Engineer: The target is the mitochondrial 10 kDa heat shock protein, the co-chaperonin of Hsp60. Its site is a stretch of strands and loops, met by a helical minibinder of 93 residues.

Target sequence: MQQLAFRKFLPLFDRVLVERFTAETVTKGGIMLPEKSQGKVLQATVVAVGPGSVNQKGHVLPVSVKVGEKVLLPEYGGTKVVLDDKDYFLFRDGDILGKYVE

Starting binder: NFLVRFLRRLLRIIQRIAAIVMAPMYRVMQRMLRIRRQIDALENGPDPNSPATQRAIRRLERRSDRHWRRLSYLDRIDRFLEKMRNIVARLLQ

The two are predicted to dock like this:
């Protein structure tokens, strides 16, 4: 089992646990929209990662993201995981659309 | 109402099948990791290029390939179930 930074939940295989950004509603001109009128926040921070997948040769292929990185999620999918009354989401590494660099 | 209950039942069935698939996937992966360690020990041992060592490595590789085919098949099923789960979940929104 790999060393993990998040000790309450250990993703299996190539799963990645993320925490979505807090919804922030911005209109053109800086006016906040009501939270009820918005879609899902697709940006998230990686909180825990699984050990990865195994290739044909039996080598571990680690997930493509690391704890602390910011990622872009698909519009739908993922599994909600509630830990200590906070919402987290579990995705496959391959379903994450990208990660923000810098 | 009736459609929502049907879709929720379908979602539960998909999730149950996905859970059933996870255990054999994990077991097969663990066997492949053990075989990899055995191959690494032979490759890093005293006589890695001897004919006997190479025969042992090839035997282990053939065993690992059988496990890989099993794991790949199970992974395709798991991916299909995930896609179906996502579709059903979207319909429930």
């Amino acid at each position: 089992m790999q060393q993990l930074a998040f000790r309450k939940f250990l993703p299996l295989f190539d799963r990645v646990l993320v925490e979505r950004f807090t919804a922030e509603t911005v209109t053109k001109g800086g006016i906040m929209l009501p939270e009820k009128s918005q879609g899902k926040v697709l940006q998230a921070t990686v909180v825990a990662v699984g050990p990865g997948s195994v290739n044909q040769k039996g080598h571990v292929l680690p997930v493509s993201v690391k704890v602390g990185e910011k990622v872009l999620l698909p519009e739908y999918g993922g599994t909600k995981v509630v830990l200590d009354d906070k919402d987290y989401f579990l995705f496959r590494d391959g379903d994450i659309l990208g990660k923000y660099v810098e | 109402n009736f459609l929502v209950r049907f879709l929720r039942r379908l979602l539960r069935i998909i999730q149950r099948i996905a859970a059933i698939v996870m255990a054999p996937m994990y077991r097969v992966m663990q066997r492949m990791l053990r075989i990899r360690r055995q191959i690494d020990a032979l490759e890093n041992g005293p006589d890695p290029n001897s004919p006997a060592t190479q025969r042992a490595i090839r035997r282990l590789e053939r065993r690992s390939d059988r496990h890989w085919r099993r794991l790949s098949y199970l992974d395709r099923i798991d991916r299909f179930l995930e896609k179906m789960r996502n579709i059903v979940a979207r319909l429930l929104q």

How do the two meet?

Analyst: The binder's first helix lays hydrophobic side chains over target Phe13 and Val54, while its second offers acidic ones to target Arg15 and Arg92. Every structure and outcome here, however plausible, is computed rather than measured.

Engineer: What do M29Y and Q93D do to the starting binder?

Analyst: Predicted affinity increases, and this mutant becomes the parent, the design that further edits build on. In the first helix, Tyr29 keeps methionine's packing against target Phe13 and Val54 and adds a hydrogen bond to the Gly52 backbone, though binder Leu33 loses its contact. The binder's terminal Asp93 only grazes target Lys40, so tyrosine seems the likelier contributor.

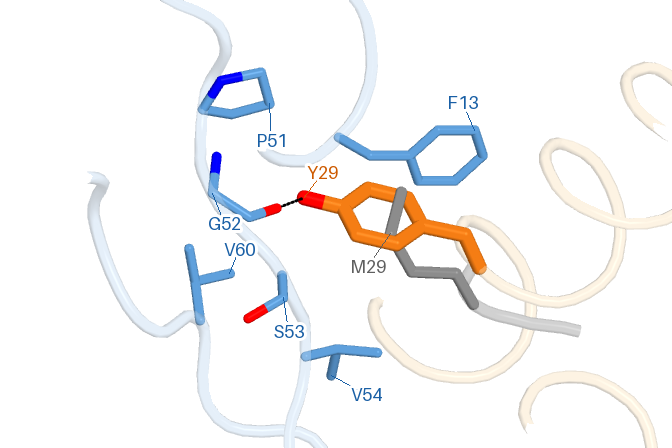
M29Y, with the old side chain gray, the new one orange, and target residues including Phe13, Gly52 and Val54 blue. Only one of the repeated predictions is pictured each time, with dashes for its possible hydrogen bonds; only those that persist from model to model count as bonds in the text.

Engineer: What about M25A, D75G and R79A?

Analyst: They are computed to be unfavorable and are dropped. Binder Ala25 still reaches target Phe13, but Gly75 loses the salt bridge to target Arg92, which Ala79 scarcely meets. The lost charge pair may matter, as may glycine's tendency to loosen a helix.

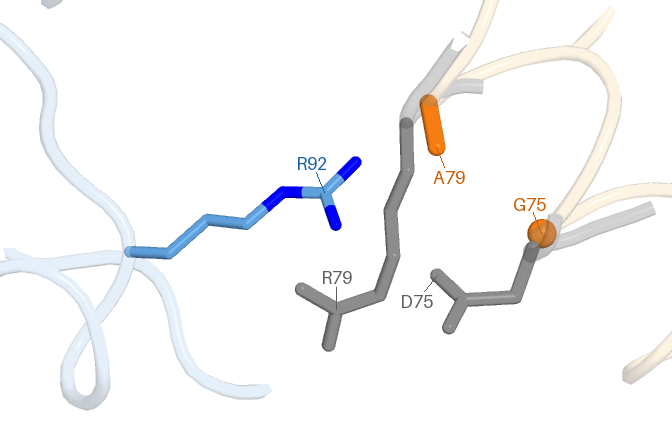
R79A and D75G beside target Arg92.

Engineer: And R36M with D93A?

Analyst: Predicted affinity decreases sharply, so the parent stays. Binder Arg36 hydrogen-bonds to the backbone of target Lys57 and lies against Gly58 and His59. Methionine cannot donate that bond, a possible cause, but the mutant cannot be placed reliably enough to read its contacts.

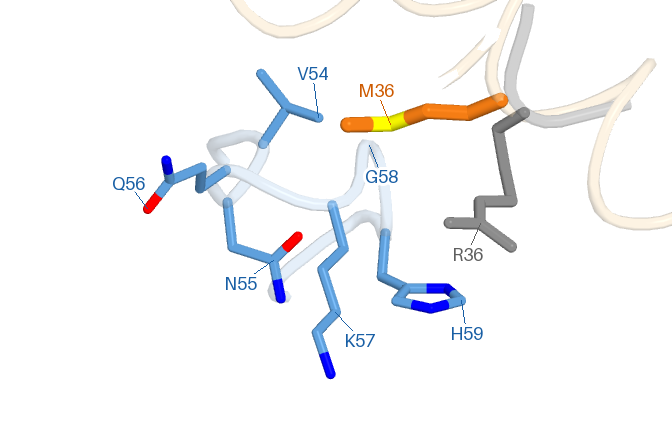
R36M laid onto the parent's pose, near target Lys57, Gly58 and His59.

Engineer: How do E82Y and R85L fare in the second helix?

Analyst: The pair is computed to be unfavorable and is set aside. Binder Tyr82 trades a salt bridge with target Arg92 for packing on Gly77 and Asp95 and a hydrogen bond to the Gly78 backbone. Binder Leu85 loses a faint touch on target Thr79. The new contacts apparently fail to repay these losses.

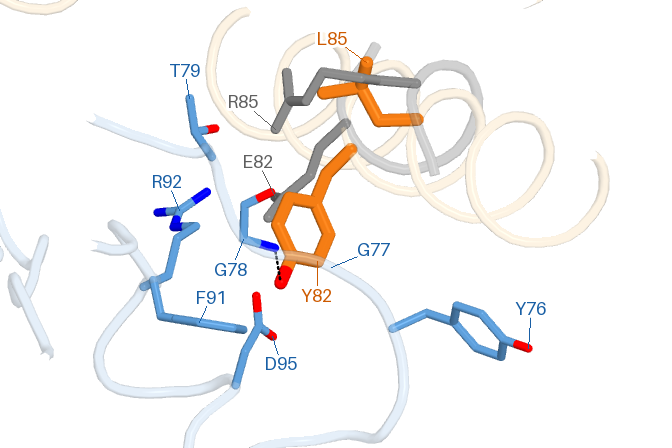
E82Y and R85L near target Gly78, Thr79, Arg92 and Asp95.

Engineer: What happens with S64M and W68F?

Analyst: Predicted affinity increases, and both edits carry forward. Binder Ser64 hardly reaches target Gln56, whereas the longer methionine rests on Lys57 and Gly58. Binder Phe68 keeps tryptophan's contacts with target Asn55 and Gln56. Added packing, a better-fitting ring or both could be responsible.

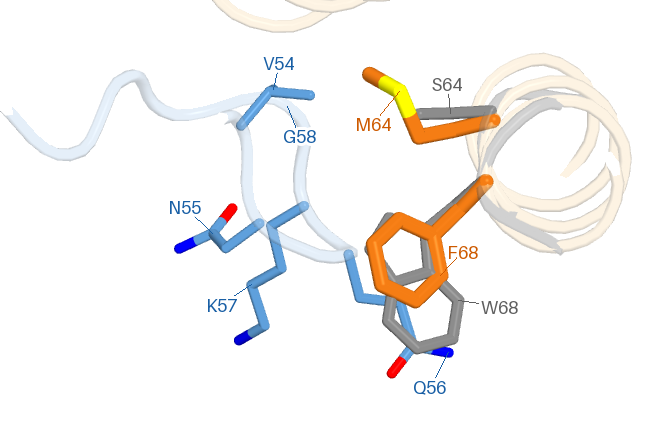
W68F and S64M beside target Asn55, Gln56, Lys57 and Gly58.

Engineer: What about L3F, P24A and L71F?

Analyst: This mutant is computed to be favorable and becomes the parent. Binder Leu71 only brushes target Val54, while phenylalanine covers both Phe13 and Val54. Binder Tyr29 exchanges its hydrogen bond for packing on target Val60, and binder Asp75 and Arg79 gain salt bridges to target Arg15 and Asp95, respectively. Binder positions 3 and 24 make no lasting contact, though removing proline may steady the first helix.

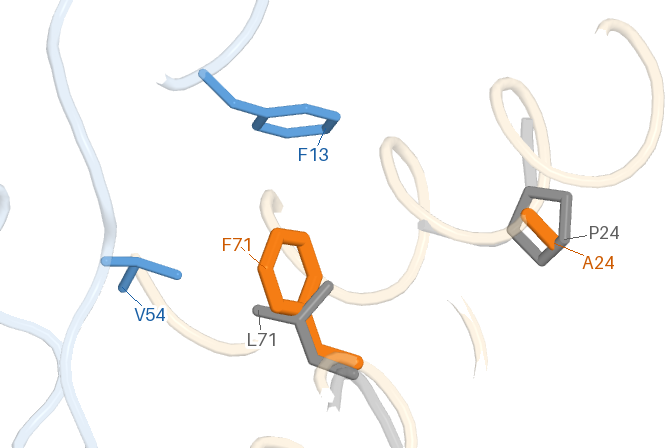
L71F and P24A, shown with target Phe13 and Val54.

Engineer: And F71W with R79H?

Analyst: Predicted affinity is about level, so the parent stays. Binder Trp71 keeps target Val54 but leaves Phe13, and binder His79 loses the bridge to target Asp95. Binder Tyr29 regains its bond to target Gly52, which may compensate.

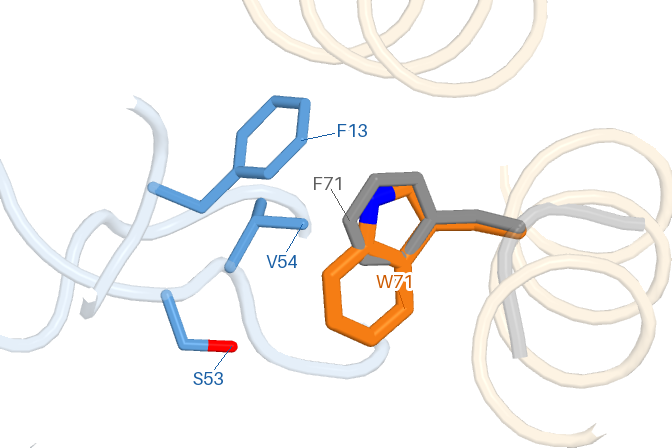
F71W near target Phe13, Ser53 and Val54.

Engineer: What do Y29N and R79L do?

Analyst: They leave predicted affinity essentially unchanged and are not kept. Binder Asn29 holds target Phe13 but gives up Val54 and Val60, while binder Leu79 sheds both the bridge to target Asp95 and the repulsion from Arg92. The contacts do not explain why the lost packing costs so little.

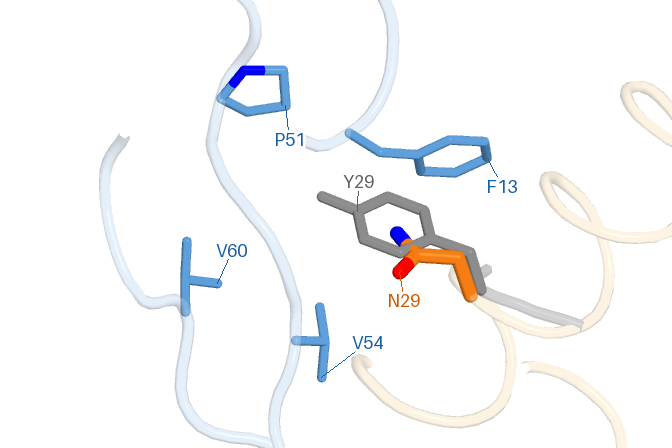
Y29N near target Phe13, Val54 and Val60.

Engineer: How about Y29F with F68K?

Analyst: That combination is computed to be strongly unfavorable and is discarded. Binder Phe29 loses target Val60, and binder Lys68 replaces ring packing on target Asn55 and Gln56 with a hydrogen bond to the Val54 backbone. Since the previous mutant tolerates asparagine at 29, suspicion falls mainly on lysine.

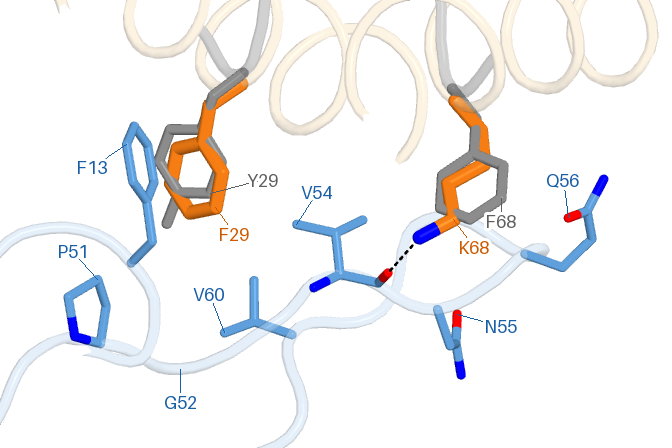
Y29F and F68K with target Phe13, Val54, Asn55 and Gln56.

Engineer: And F71L with E82I?

Analyst: Predicted affinity decreases steeply, and neither edit stays. Binder Leu71 keeps target Phe13 but loses Val54. Binder Ile82 touches target Arg92 without pairing with its charge. This echoes the mutant containing E82Y, suggesting that the acid matters, although the missing ring may share the blame.

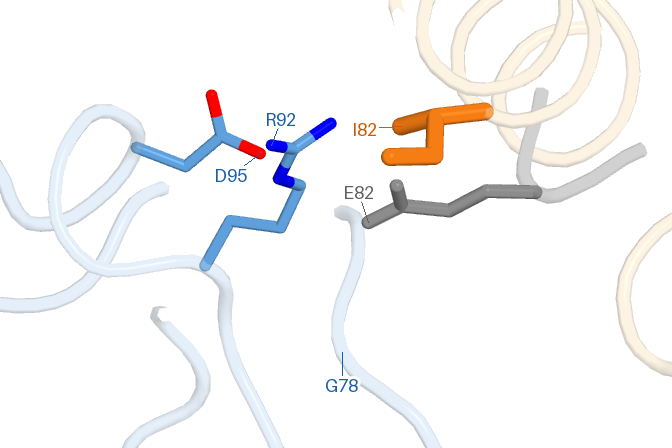
E82I near target Gly78, Arg92 and Asp95.

Engineer: What comes of R79Q and R85Q?

Analyst: The computed effect is neutral, leaving the parent in place. Binder Gln79 still leans on target Arg92 but lacks the bridge to Asp95. The parent's Arg85 now hydrogen-bonds to target Thr79, which glutamine merely skims. Neither binder arginine appears essential.

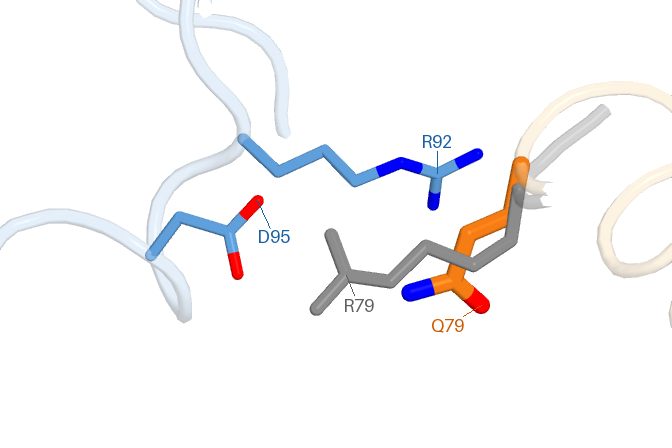
R79Q beside target Arg92 and Asp95.

Engineer: What about restoring two starting residues, with M64S and F71L?

Analyst: Predicted affinity decreases, so the parent keeps Met64 and Phe71. Serine bonds to the backbone of target Gln56 but abandons Lys57 and Gly58, and leucine retains only a slight touch on target Val54. Nonpolar coverage seems worth more here than the new hydrogen bond.

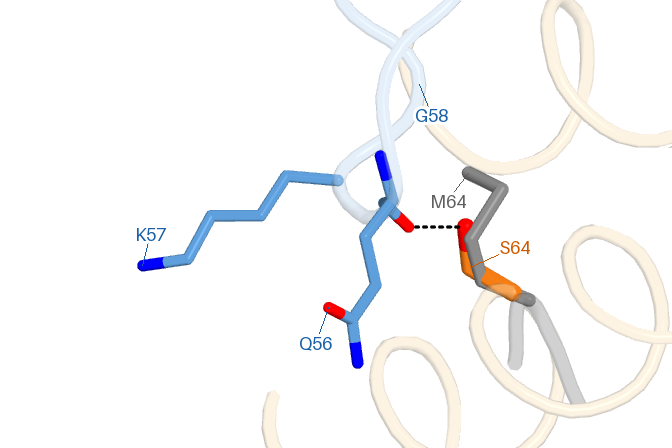
M64S near target Gln56, Lys57 and Gly58.

Engineer: And F68I with F71R?

Analyst: The mutant is computed to be highly unfavorable and is dropped. Binder Ile68 holds target Gln56 but loses Asn55. Binder Arg71 bonds to the backbone of target Val54 instead of covering it and Phe13. Removing both rings and bringing charge to a hydrophobic patch plausibly explains the cost.

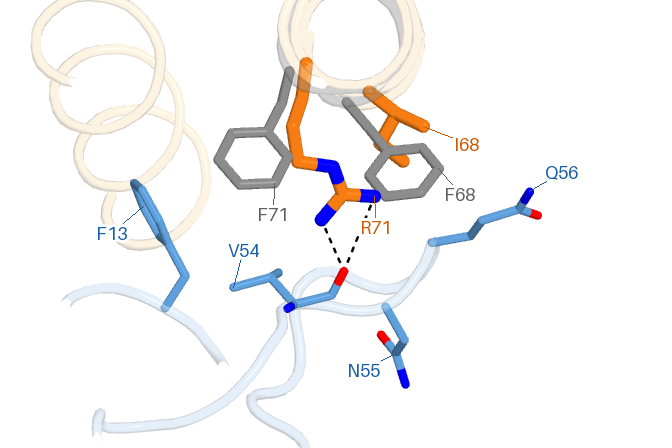
F68I and F71R with target Phe13, Val54, Asn55 and Gln56.

Engineer: How do D65S and N86Q fare?

Analyst: Predicted affinity hardly moves, and the parent stands. Binder Ser65 loses aspartate's hydrogen bond to target Gln56, while the longer Gln86 turns a glancing contact into packing on target Gly77. These changes may be minor or may cancel.

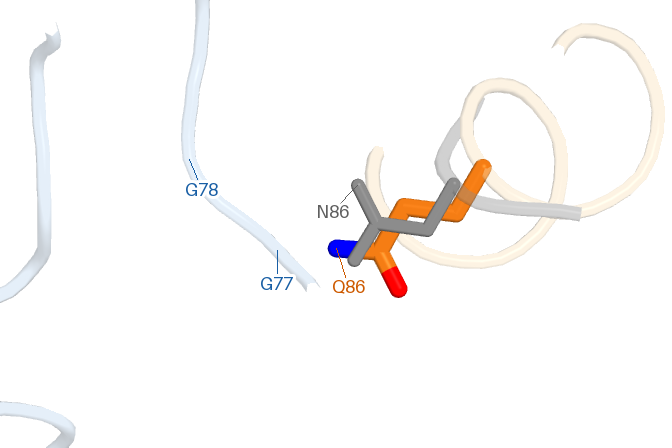
N86Q beside target Gly77 and Gly78.

Engineer: What about R36Y and F68W?

Analyst: They are computed to be unfavorable and are not adopted. Binder Tyr36 preserves packing on target Gly58 and His59, but loses the hydrogen bonds that this parent's arginine makes to target His59 and the Lys57 backbone. Binder Trp68 meets the same residues as phenylalanine. The missing bonds are a likely cause, though the bulkier ring could contribute.

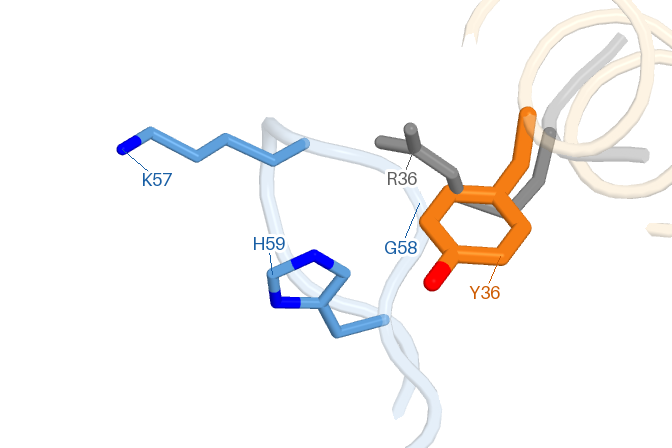
R36Y near target Lys57, Gly58 and His59.

Engineer: And M32F with R85T?

Analyst: Predicted affinity decreases greatly, so both are dropped. Binder Phe32 keeps target Val54 and adds Gly58, but binder Tyr26 and Tyr29 lose target Phe13 and Val60, respectively. Binder Thr85 loses the bond to target Thr79. That bond seems dispensable in the mutant containing R85Q, so the rigid ring at 32 may be disturbing the first helix's fit.

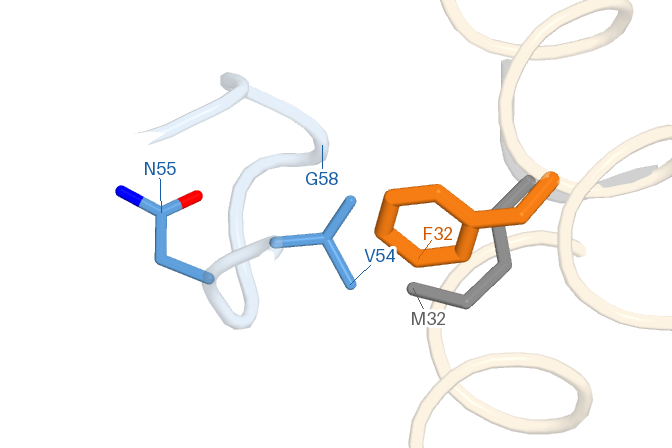
M32F beside target Val54, Asn55 and Gly58.

Engineer: What do M22L and Y29H do?

Analyst: This pair is computed to be unfavorable, and the parent remains. Binder Met22 lies against target Leu12 and Phe13, whereas the branched leucine only grazes Phe13 and Arg15. Binder His29 loses target Val60, and binder Tyr26 slips off target Phe13. Thinner coverage of that hydrophobic patch is a plausible reason.

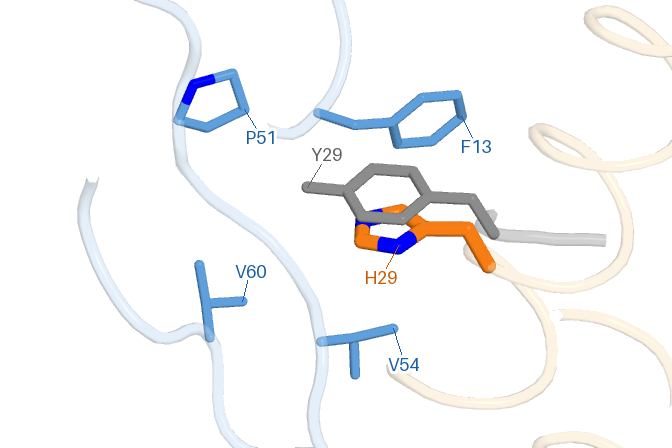
Y29H near target Phe13, Val54 and Val60.

Engineer: How about M64L with R79M?

Analyst: Predicted affinity stays much the same, and neither is kept. Binder Leu64 covers target Lys57 and Gly58 as methionine does, suggesting that either nonpolar chain serves. Binder Met79 still rests on target Arg92, losing both that repulsion and the attraction to target Asp95.

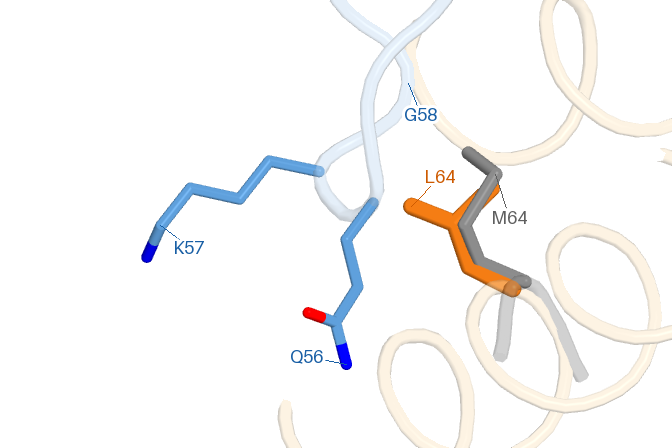
M64L beside target Gln56, Lys57 and Gly58.

Engineer: And R36W with F68N?

Analyst: Predicted affinity decreases sharply, and the mutant is discarded. No dependable bound arrangement emerges, so its contacts are unknown. Replacing the binder's hydrogen-bonding Arg36 and the Phe68 ring together probably undermines its hold on the target from Asn55 to His59.

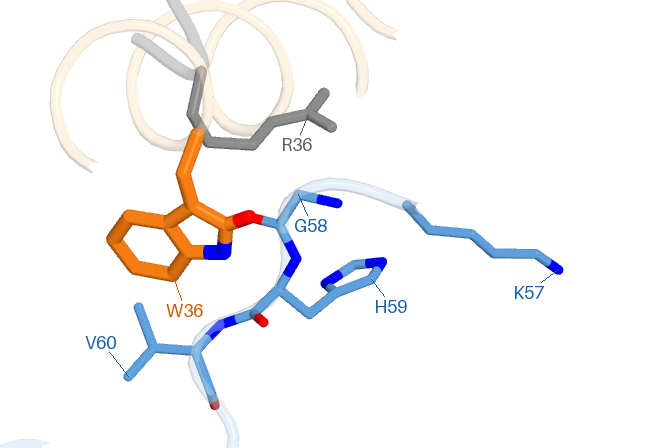
R36W near target Lys57, Gly58, His59 and Val60.

Engineer: Which design is best overall?

Analyst: It is the parent carrying L3F, P24A, M29Y, S64M, W68F, L71F and Q93D. Its predicted affinity is far above the starting binder's, and its interface is modelled with confidence.

Final sequence: NFFVRFLRRLLRIIQRIAAIVMAAMYRVYQRMLRIRRQIDALENGPDPNSPATQRAIRRLERRMDRHFRRFSYLDRIDRFLEKMRNIVARLLD

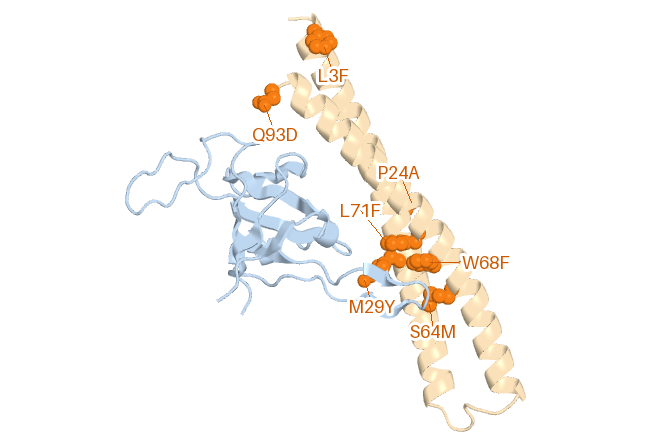
The whole final complex, with the target pale blue, the binder pale orange and side chains that differ from the start as orange spheres.

Engineer: What does this target want from a binder?

Analyst: The predictions favor broad hydrophobic cover over target Phe13 and Val54, supplied by binder methionines at 22, 25 and 32, tyrosines at 26 and 29, and an aromatic ring at 71. Along target Asn55 to His59, they favor the binder's hydrogen-bonding Arg36, phenylalanine at 68, and methionine or leucine at 64. Opposite target Arg15 and Arg92, they favor binder acids at 75, 78 and 82.

Binder position 79 looks permissive, and 29, 65, 85 and 86 tolerate some change. Because the edits come in groups, individual preferences remain inferences. The predictions argue against removing the binder's acids at 75 or 82, replacing Arg36, putting a ring at 32, or giving up the rings at 68 and 71.